# Reading a nanobody interface, one replacement at a time

The starting design is a nanobody that rests all three CDR loops against a putative pili chaperone protein from Yersinia.

Target: MKLLKILLIVYFACGGYSAYASIQITATRIIFDEKSKEQVIRVNNIGDLPSLVQVWLESDRDSIDSGDVEKEDLPFVISPPVSRINAGKGKSFRVFKTEEAKVKFPRDRETLLWVNVLDIPPEVENDNAKNKLNLAFRTRLKFLYRPIGLSSDPRVAAESVSWVAKRTGKTINIKGENKSPYHISIGKFVVTDGSKKIDLTGGMILPYSNYEFDFKVTDLSNQPIKLFYSYITDLGAFVEKEIILE

Starting design: QVQLVESGGALVQPGGSLRLSCAASGFEFVILAMRWYRQAPGKEREWVAGIDYIVDTTSYEDSVKGRFTISRDDARNTVYLQMNSLKPEDTAVYYCAARVLSLGRRRRISTYWGQGTQVTVSS

Here is the predicted structure of the unmutated complex.
């Protein structure tokens, strides 16, 4: 009985320091067609406490710190820019395009921006001024702006990536070419030559660009090289692909 | 930028009351929390009371519980500290501090401090 009480106390204390992200975003990416005047980012608070949520756009995925980022002059307005979201509730953040979007971005391709969602929970209860813990959680989503008149469509573009393999000794080079105006989001790769299997991290093929990587094998195989991967649709679904390379 | 201005400090007799004010002003900001601190001569600054704007809760240091009350007026971006049953031990410079989310050119969370207001409890 004393060991069980001690375990409960430790569990409760450890649970108190386990900061879970309480904010859930239902979309994995935002698609903004130029024909549209607005898009919506839906944010839900699945936690037990209210949070203050800030939403903004950036052109660079790798900005350094939450909350200490210089505001860019992007042709979008988010309304509201910040909102309190009570426990169990949600909020829709509306993204409006300004007229400057037509001149800011290339007309021949999709432009990638990043939605940032900053979750600022209430302060952790510690009334000692010396050790106030200030937590904030930042989630990033792809934001894809599509000018009017782009050729093809995103799904056809993803299905149309051409893959080539080249063997040079013990090195196998794999190249995927995206001749489309869209970004092609790719999940994990699995590459095999029949004797060895390599798992690779997913990536993204930019418009009119190549995705290229190498892997080493111990022995050469007569078997064809197989590539297994998934691409990610506008709605966030994974579509599995198997490609046999020669 | 955010500025904090305290007011209401005075000389009072033991058992008296005072109400301190802390007004926040600036451009494009959101207050996350407001806190009162005090510093007596020769002592370190100590936390007195706070209000968290996200959960809308108040908290107090043990020696002031039941005597001090913190409250807010969102229309004026102002926090008050009602101090009742004042004791000589409450003599200090009282400081307001605010945790603020800036919404302007730089998005940052920062703490701002006021200049302080003197409270003296003496018979």
């Amino acid at each position: 009985m004393k060991l069980l009480k001690i375990l409960l106390i430790v569990y409760f204390a450890c649970g108190g320091y386990s900061a879970y992200a309480s904010i859930q975003i239902t979309a994995t990416r935002i698609i903004f067609d130029e024909k549209s005047k607005e898009q919506v980012i839906r944010v839900n608070n699945i936690g037990d406490l209210p949070s203050l949520v800030q939403v903004w756009l950036e052109s660079d995925r790798d900005s350094i710190d939450s909350g200490d980022v210089e505001k860019e002059d992007l042709p979008f307005v988010i309304s509201p820019p910040v909102s309190r979201i009570n426990a169990g509730k949600g909020k829709s953040f509306r993204v409006f395009k300004t007229e400057e979007a037509k001149v800011k971005f290339p007309r021949d391709r999709e432009t990638l921006l990043w939605v940032n969602v900053l979750d600022i929970p209430p302060e952790v209860e510690n009334d000692n001024a010396k050790n106030k813990l200030n937590l904030a959680f930042r989630t990033r989503l792809k934001f894809l702006y599509r000018p009017i008149g782009l050729s093809s469509d995103p799904r056809v573009a993803a299905e149309s990536v051409s893959w080539v393999a080249k063997r040079t000794g013990k090195t196998i080079n794999i190249k995927g070419e995206n001749k489309s105006p869209y970004h092609i989001s790719i999940g994990k790769f699995v590459v095999t030559d029949g004797s060895k299997k390599i798992d690779l991290t997913g990536g993204m093929i930019l418009p009119y660009s190549n995705y290229e990587f190498d892997f080493k094998v111990t022995d050469l195989s007569n078997q064809p090289i197989k590539l297994f991967y998934s691409y990610i649709t506008d709605l966030g679904a994974f579509v599995e692909k198997e490609i046999i390379l020669e | 930028q955010v500025q904090l201005v305290e007011s209401g400090g005075a000389l009072v007799q033991p058992g008296g009351s005072l109400r301190l004010s802390c007004a926040a002003s600036g451009f494009e900001f959101v207050i996350l929390a407001m806190r009162w601190y005090r510093q007596a001569p020769g002592k370190e600054r100590e936390w007195v009371a706070g209000i968290d704007y996200i959960v809308d809760t108040t908290s107090y240091e043990d020696s002031v519980k039941g005597r001090f009350t913190i409250s807010r007026d969102d229309a004026r971006n102002t926090v008050y500290l009602q101090m009742n049953s004042l004791k000589p031990e409450d003599t200090a410079v009282y400081y307001c501090a605010a945790r603020v989310l800036s919404l302007g050119r730089r998005r940052r969370i920062s703490t701002y401090w006021g200049q302080g207001t003197q409270v003296t409890v003496s018979s």

Nothing here is measured in a lab: structures and outcomes alike are computed predictions. Numbering runs sequentially along each chain, without an antibody scheme.

The binder's R35 and R99 form salt bridges with target E123. Its I54, V55, L101, L103 and I109 cover a largely nonpolar target surface that includes P50, L52, V82, I120 and P122, while its arginines 105 to 108 follow the target loop from G67 to K71. Each trial makes one replacement in the working design, the best binder so far.

## Trial 1: R to K at position 99

Can lysine stand in for arginine in CDR3?

Result: The replacement is predicted to diminish binding. R99 touches target N134 and pairs with E123, whereas the lysine variant has no reliable pose. Since both are positive, arginine's reach or forked tip may matter.

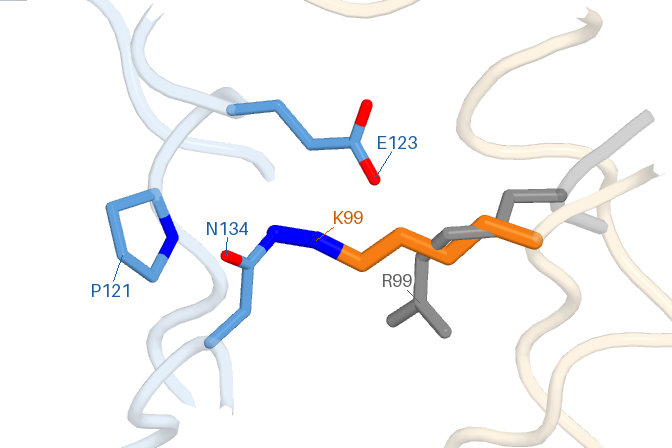
R to K at position 99, with the old side chain gray, the new one orange, and target P121, E123 and N134 blue. Dashes in these pictures mark polar contacts in a single prediction; the text goes by what most predictions agree on, which may be fewer bonds.

## Trial 2: I to W at position 54

What does a large aromatic ring do in CDR2?

Result: It is predicted to destabilize the complex. I54 nestles among target P50, S51, L52, I120 and P122. With tryptophan, the binder cannot be placed with confidence, perhaps because the ring is too bulky.

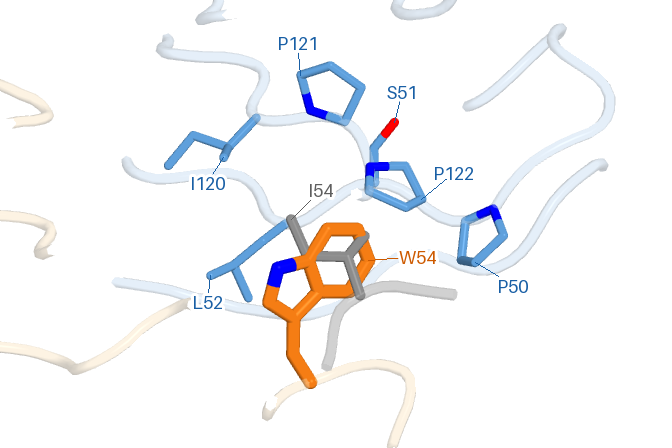
I to W at position 54, beside target P50, L52, I120 and P122.

## Trial 3: R to Y at position 35

How does tyrosine compare with arginine in CDR1?

Result: This variant is expected to be a weaker binder. No dependable pose emerges, but neutral tyrosine cannot reproduce the salt bridge to target E123, a likely cause.

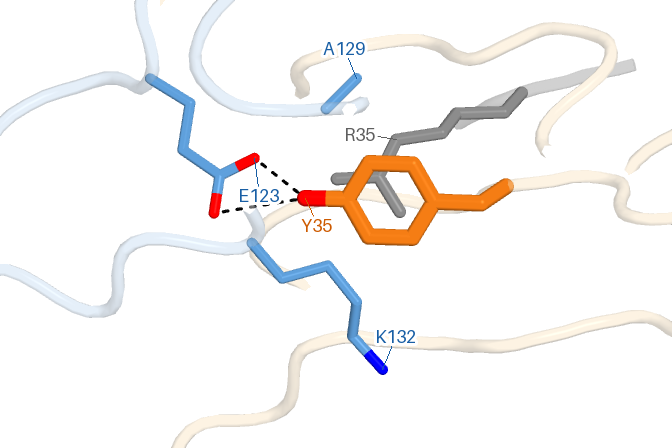
R to Y at position 35, near target E123, A129 and K132.

## Trial 4: I to P at position 54

What if this CDR2 position takes proline?

Result: Proline is predicted to diminish binding, and the pose becomes uncertain. Besides its nonpolar contacts, I54 makes a backbone hydrogen bond to target R84. Proline's constrained backbone and shorter reach could disturb both.

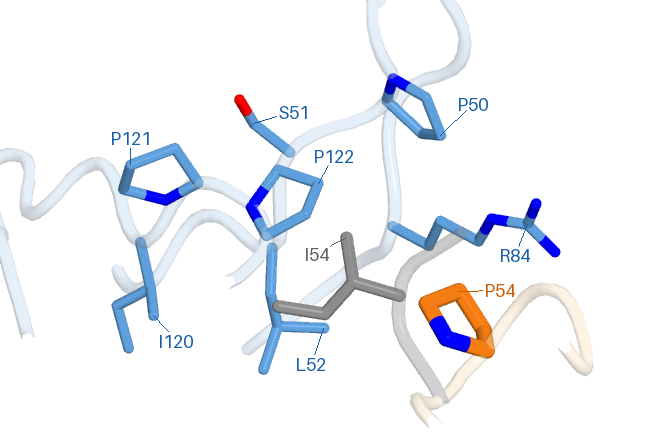
I to P at position 54, with the variant laid onto the earlier pose beside target P50, L52, R84 and I120.

## Trial 5: L to A at position 101

Is a methyl group enough at this CDR3 site?

Result: Alanine is predicted to destabilize the complex. L101 leans against target I120, and the trimmed variant finds no convincing placement. Alanine is probably too short to cover that hydrophobic surface.

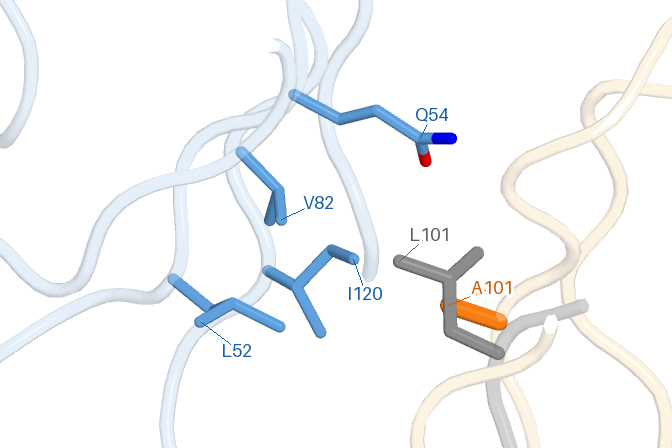
L to A at position 101, facing target L52, Q54, V82 and I120.

## Trial 6: R to S at position 106

What follows when a CDR3 arginine becomes small and neutral?

Result: Predicted binding is about the same, so R106 stays. Its salt bridge with target D68 gives way to glancing contact with D65 and G67, suggesting that the bridge adds little.

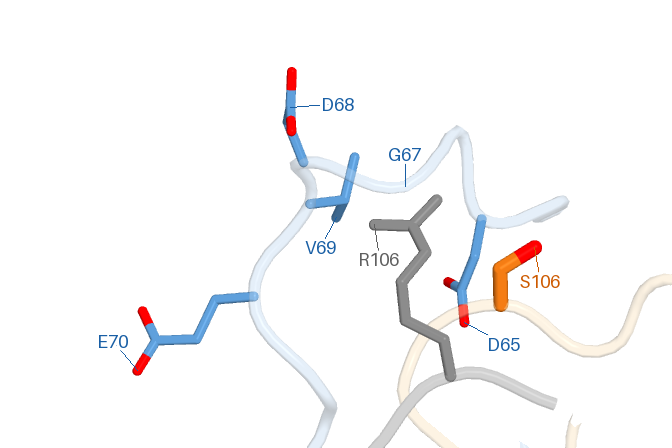
R to S at position 106, along target D65, G67 and D68.

## Trial 7: S to N at position 59

Does a longer polar side chain matter here in CDR2?

Result: The complex is predicted to be about as stable, and S59 stays. Serine only grazes target D127, and asparagine only grazes E125 and N126, so neither seems to contribute much.

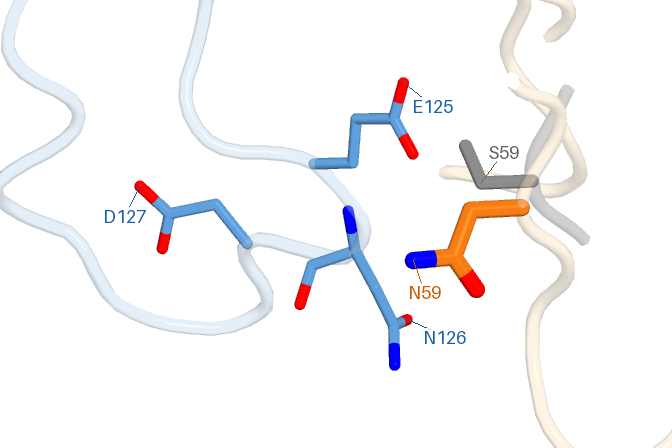
S to N at position 59, near target E125, N126 and D127.

## Trial 8: A to S at position 33

What does one added hydroxyl do in CDR1?

Result: It is predicted to boost binding, and S33 enters the working design. Alanine scarcely reaches target E123, whereas serine hydrogen-bonds to it. The carboxylate plausibly benefits from another donor alongside the binder's arginines.

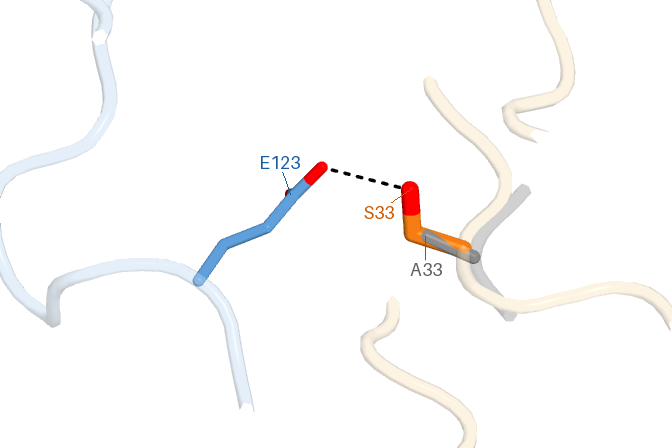
A to S at position 33, beside target E123.

## Trial 9: R to D at position 105

What happens when a CDR3 charge is reversed?

Result: The variant is expected to bind about equally well, so R105 remains. The salt bridge to target E70 goes, but aspartate contacts E70 and K71 and hydrogen-bonds to the backbone of K71 and E72. Binder R106 also gains contacts with target S63 and V69, so the changes may cancel.

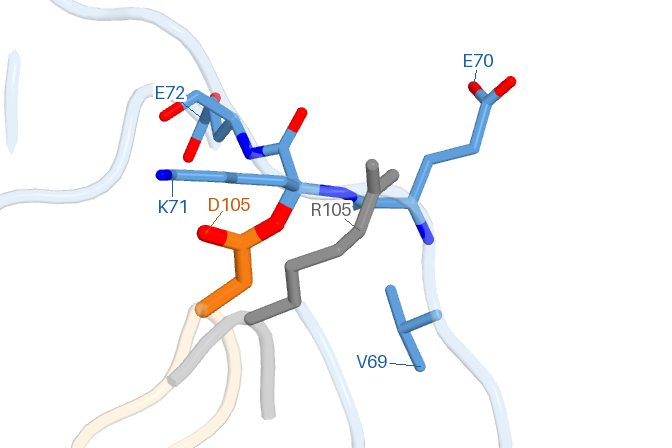
R to D at position 105, with the old binder laid onto the new pose near target E70, K71 and E72.

## Trial 10: R to G at position 107

And if a CDR3 side chain is removed altogether?

Result: Glycine is predicted to stabilize the complex and is carried forward. R107 lies against target W56 and K71, while G107 merely brushes Q54 and W56. Binder R106 now reaches W56 and forms a salt bridge with target E58, so the extra room or flexibility may let the loop settle better.

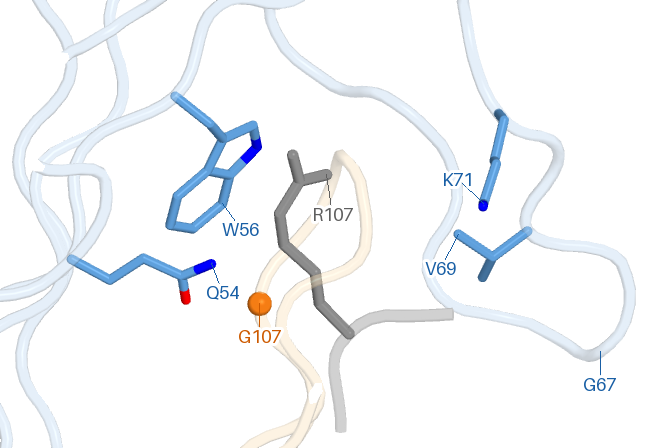
R to G at position 107, near target Q54, W56 and K71.

## Trial 11: I to L at position 54

Does the branching of this CDR2 side chain matter?

Result: Predicted binding hardly moves, and I54 is retained. Leucine keeps target P50, S51 and P122 and the backbone bond to R84, while trading packing against L52 and I120 for R84 and P121. Binder L101 loses touch with target Q54. Similar size and an ordinary backbone may explain why leucine is tolerated, unlike tryptophan or proline.

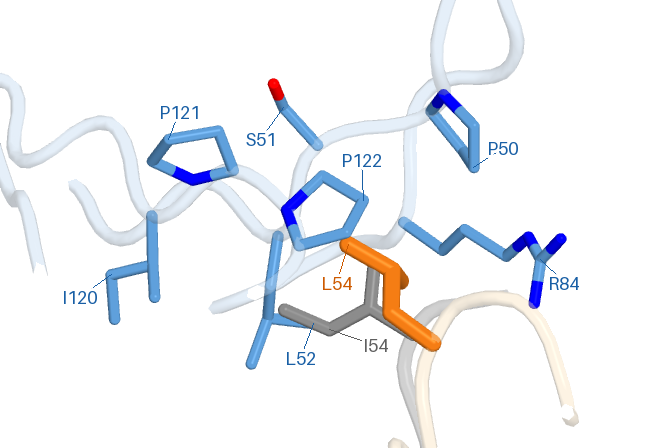
I to L at position 54, among target P50, L52, R84 and P122.

## Trial 12: R to P at position 106

How does CDR3 respond to proline beside its new glycine?

Result: This is expected to be a much stronger binder, and it becomes the working design. Arginine's salt bridge to target E58 and hydrogen bonds to S63 disappear, and proline sits against W56 and K71. Binder L101 gains contact with target V82, R105 with E70, and the backbone of S102 bonds to target Q54. Proline rings pack well on aromatics, and this one may also hold the loop in a suitable shape.

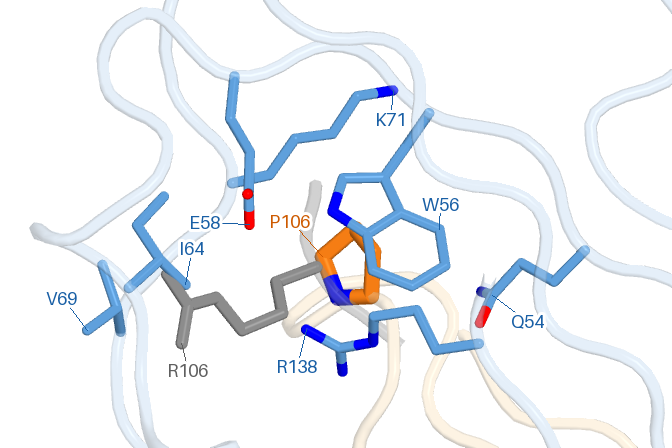
R to P at position 106, with target Q54, W56, E58 and K71.

## Trial 13: R to Y at position 105

Would an aromatic residue suit the CDR3 position just before that proline?

Result: No appreciable change in stability is predicted, and R105 stays. Arginine contacts target D68 and pairs with E70; tyrosine rests on V69 and E70. New contacts from binder R35 to target K132 and from the P106 backbone to target G67 may offset the lost salt bridge.

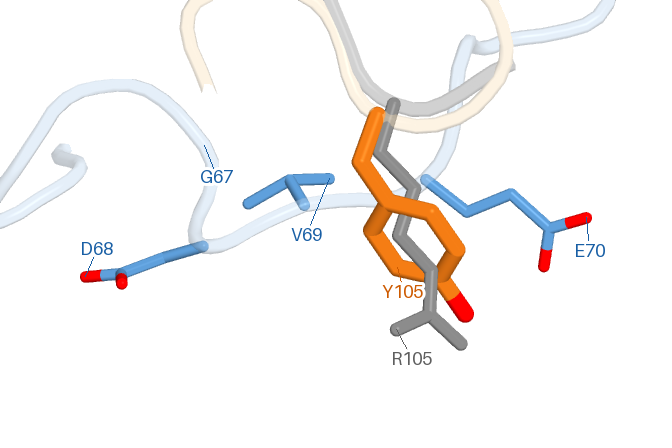
R to Y at position 105, alongside target D68, V69 and E70.

## Trial 14: I to W at position 109

What does more hydrophobic bulk do further along CDR3?

Result: It is predicted to diminish binding. Tryptophan keeps the contact with target I120 and adds P121, and binder R35 and R99 gain packing against E123. However, binder I54 and V55 both lose target P50, and S102 loses its bond to target Q54. The ring may nudge the nanobody out of its seat.

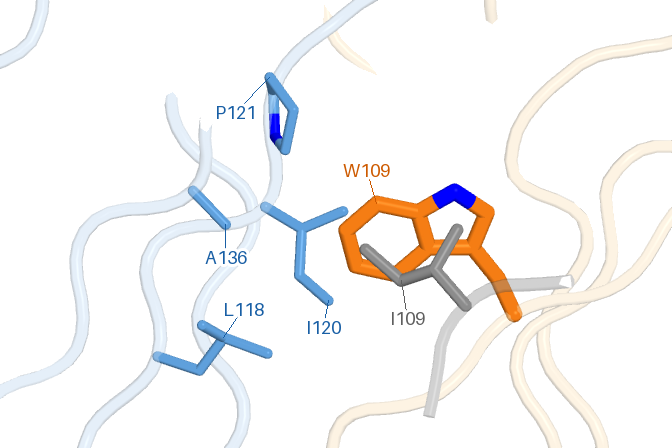
I to W at position 109, near target L118, I120 and P121.

## Trial 15: V to L at position 55

Does one more carbon make a difference in CDR2?

Result: Binding is predicted to hold steady, and V55 is kept. Both residues touch target P50 and P122, apparently doing the same nonpolar job.

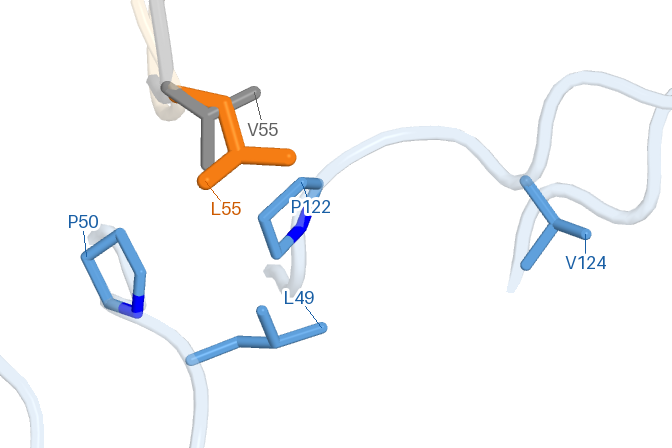
V to L at position 55, beside target P50 and P122.

## Trial 16: R to N at position 105

How does a short, neutral amide fare in CDR3?

Result: It is expected to give a comparable binder, and the working design is unchanged. Asparagine gives up target D68 and E70 without finding a lasting partner, while binder P106 and R108 lose packing on target K71 and G67, respectively. The contacts do not explain why this costs so little.

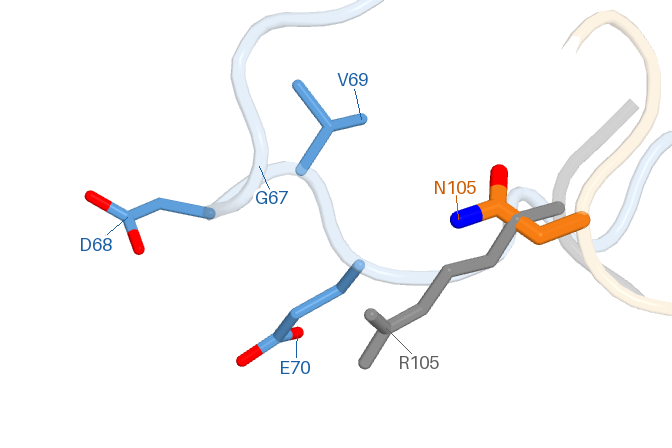
R to N at position 105, near target G67, D68 and E70.

## Trial 17: V to M at position 55

What about a longer, flexible side chain in CDR2?

Result: Predicted stability is much the same, so V55 stays. Methionine keeps target P50 and P122 and also reaches L49, a contact that seems to add little.

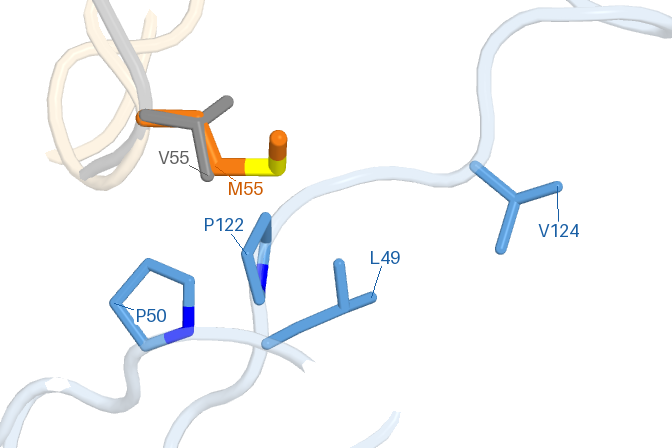
V to M at position 55, with target L49, P50 and P122.

## The design with S33, P106 and G107

The best design overall carries A to S at position 33, R to P at position 106 and R to G at position 107. It is expected to be a much stronger binder than the start, and its interface is modelled with confidence.

Final design: QVQLVESGGALVQPGGSLRLSCAASGFEFVILSMRWYRQAPGKEREWVAGIDYIVDTTSYEDSVKGRFTISRDDARNTVYLQMNSLKPEDTAVYYCAARVLSLGRPGRISTYWGQGTQVTVSS

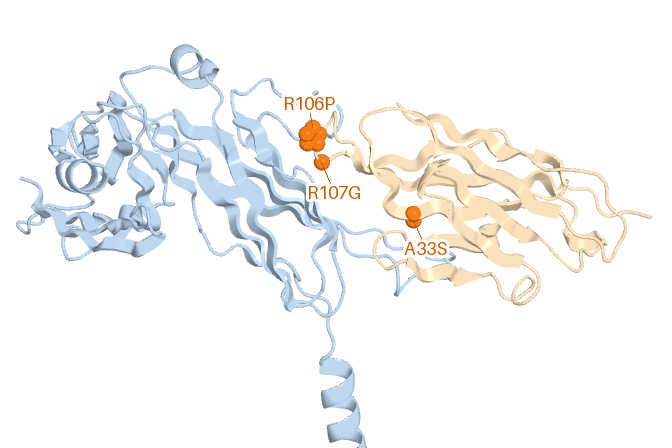
The whole final complex, with the target pale blue, the binder pale orange and the side chains that differ from the start as orange spheres.

## What does this target want from a binder?

Around target E123, the predictions favor arginines at binder positions 35 and 99, joined by a small hydrogen-bond donor, serine, at 33. Over the nonpolar surface around target P50, I120 and P122, they favor medium-sized aliphatic side chains: isoleucine or leucine at 54, leucine at 101 and isoleucine at 109. Near target W56 they favor proline at 106 with glycine at 107, although the proline is tested only with that glycine present.

There is more freedom elsewhere. Binder position 55 accepts valine, leucine or methionine, 59 accepts serine or asparagine, and 105 tolerates positive, negative and neutral residues. The predictions argue against lysine at 99, tyrosine at 35, alanine at 101, proline at 54, and the bulk of tryptophan at either 54 or 109.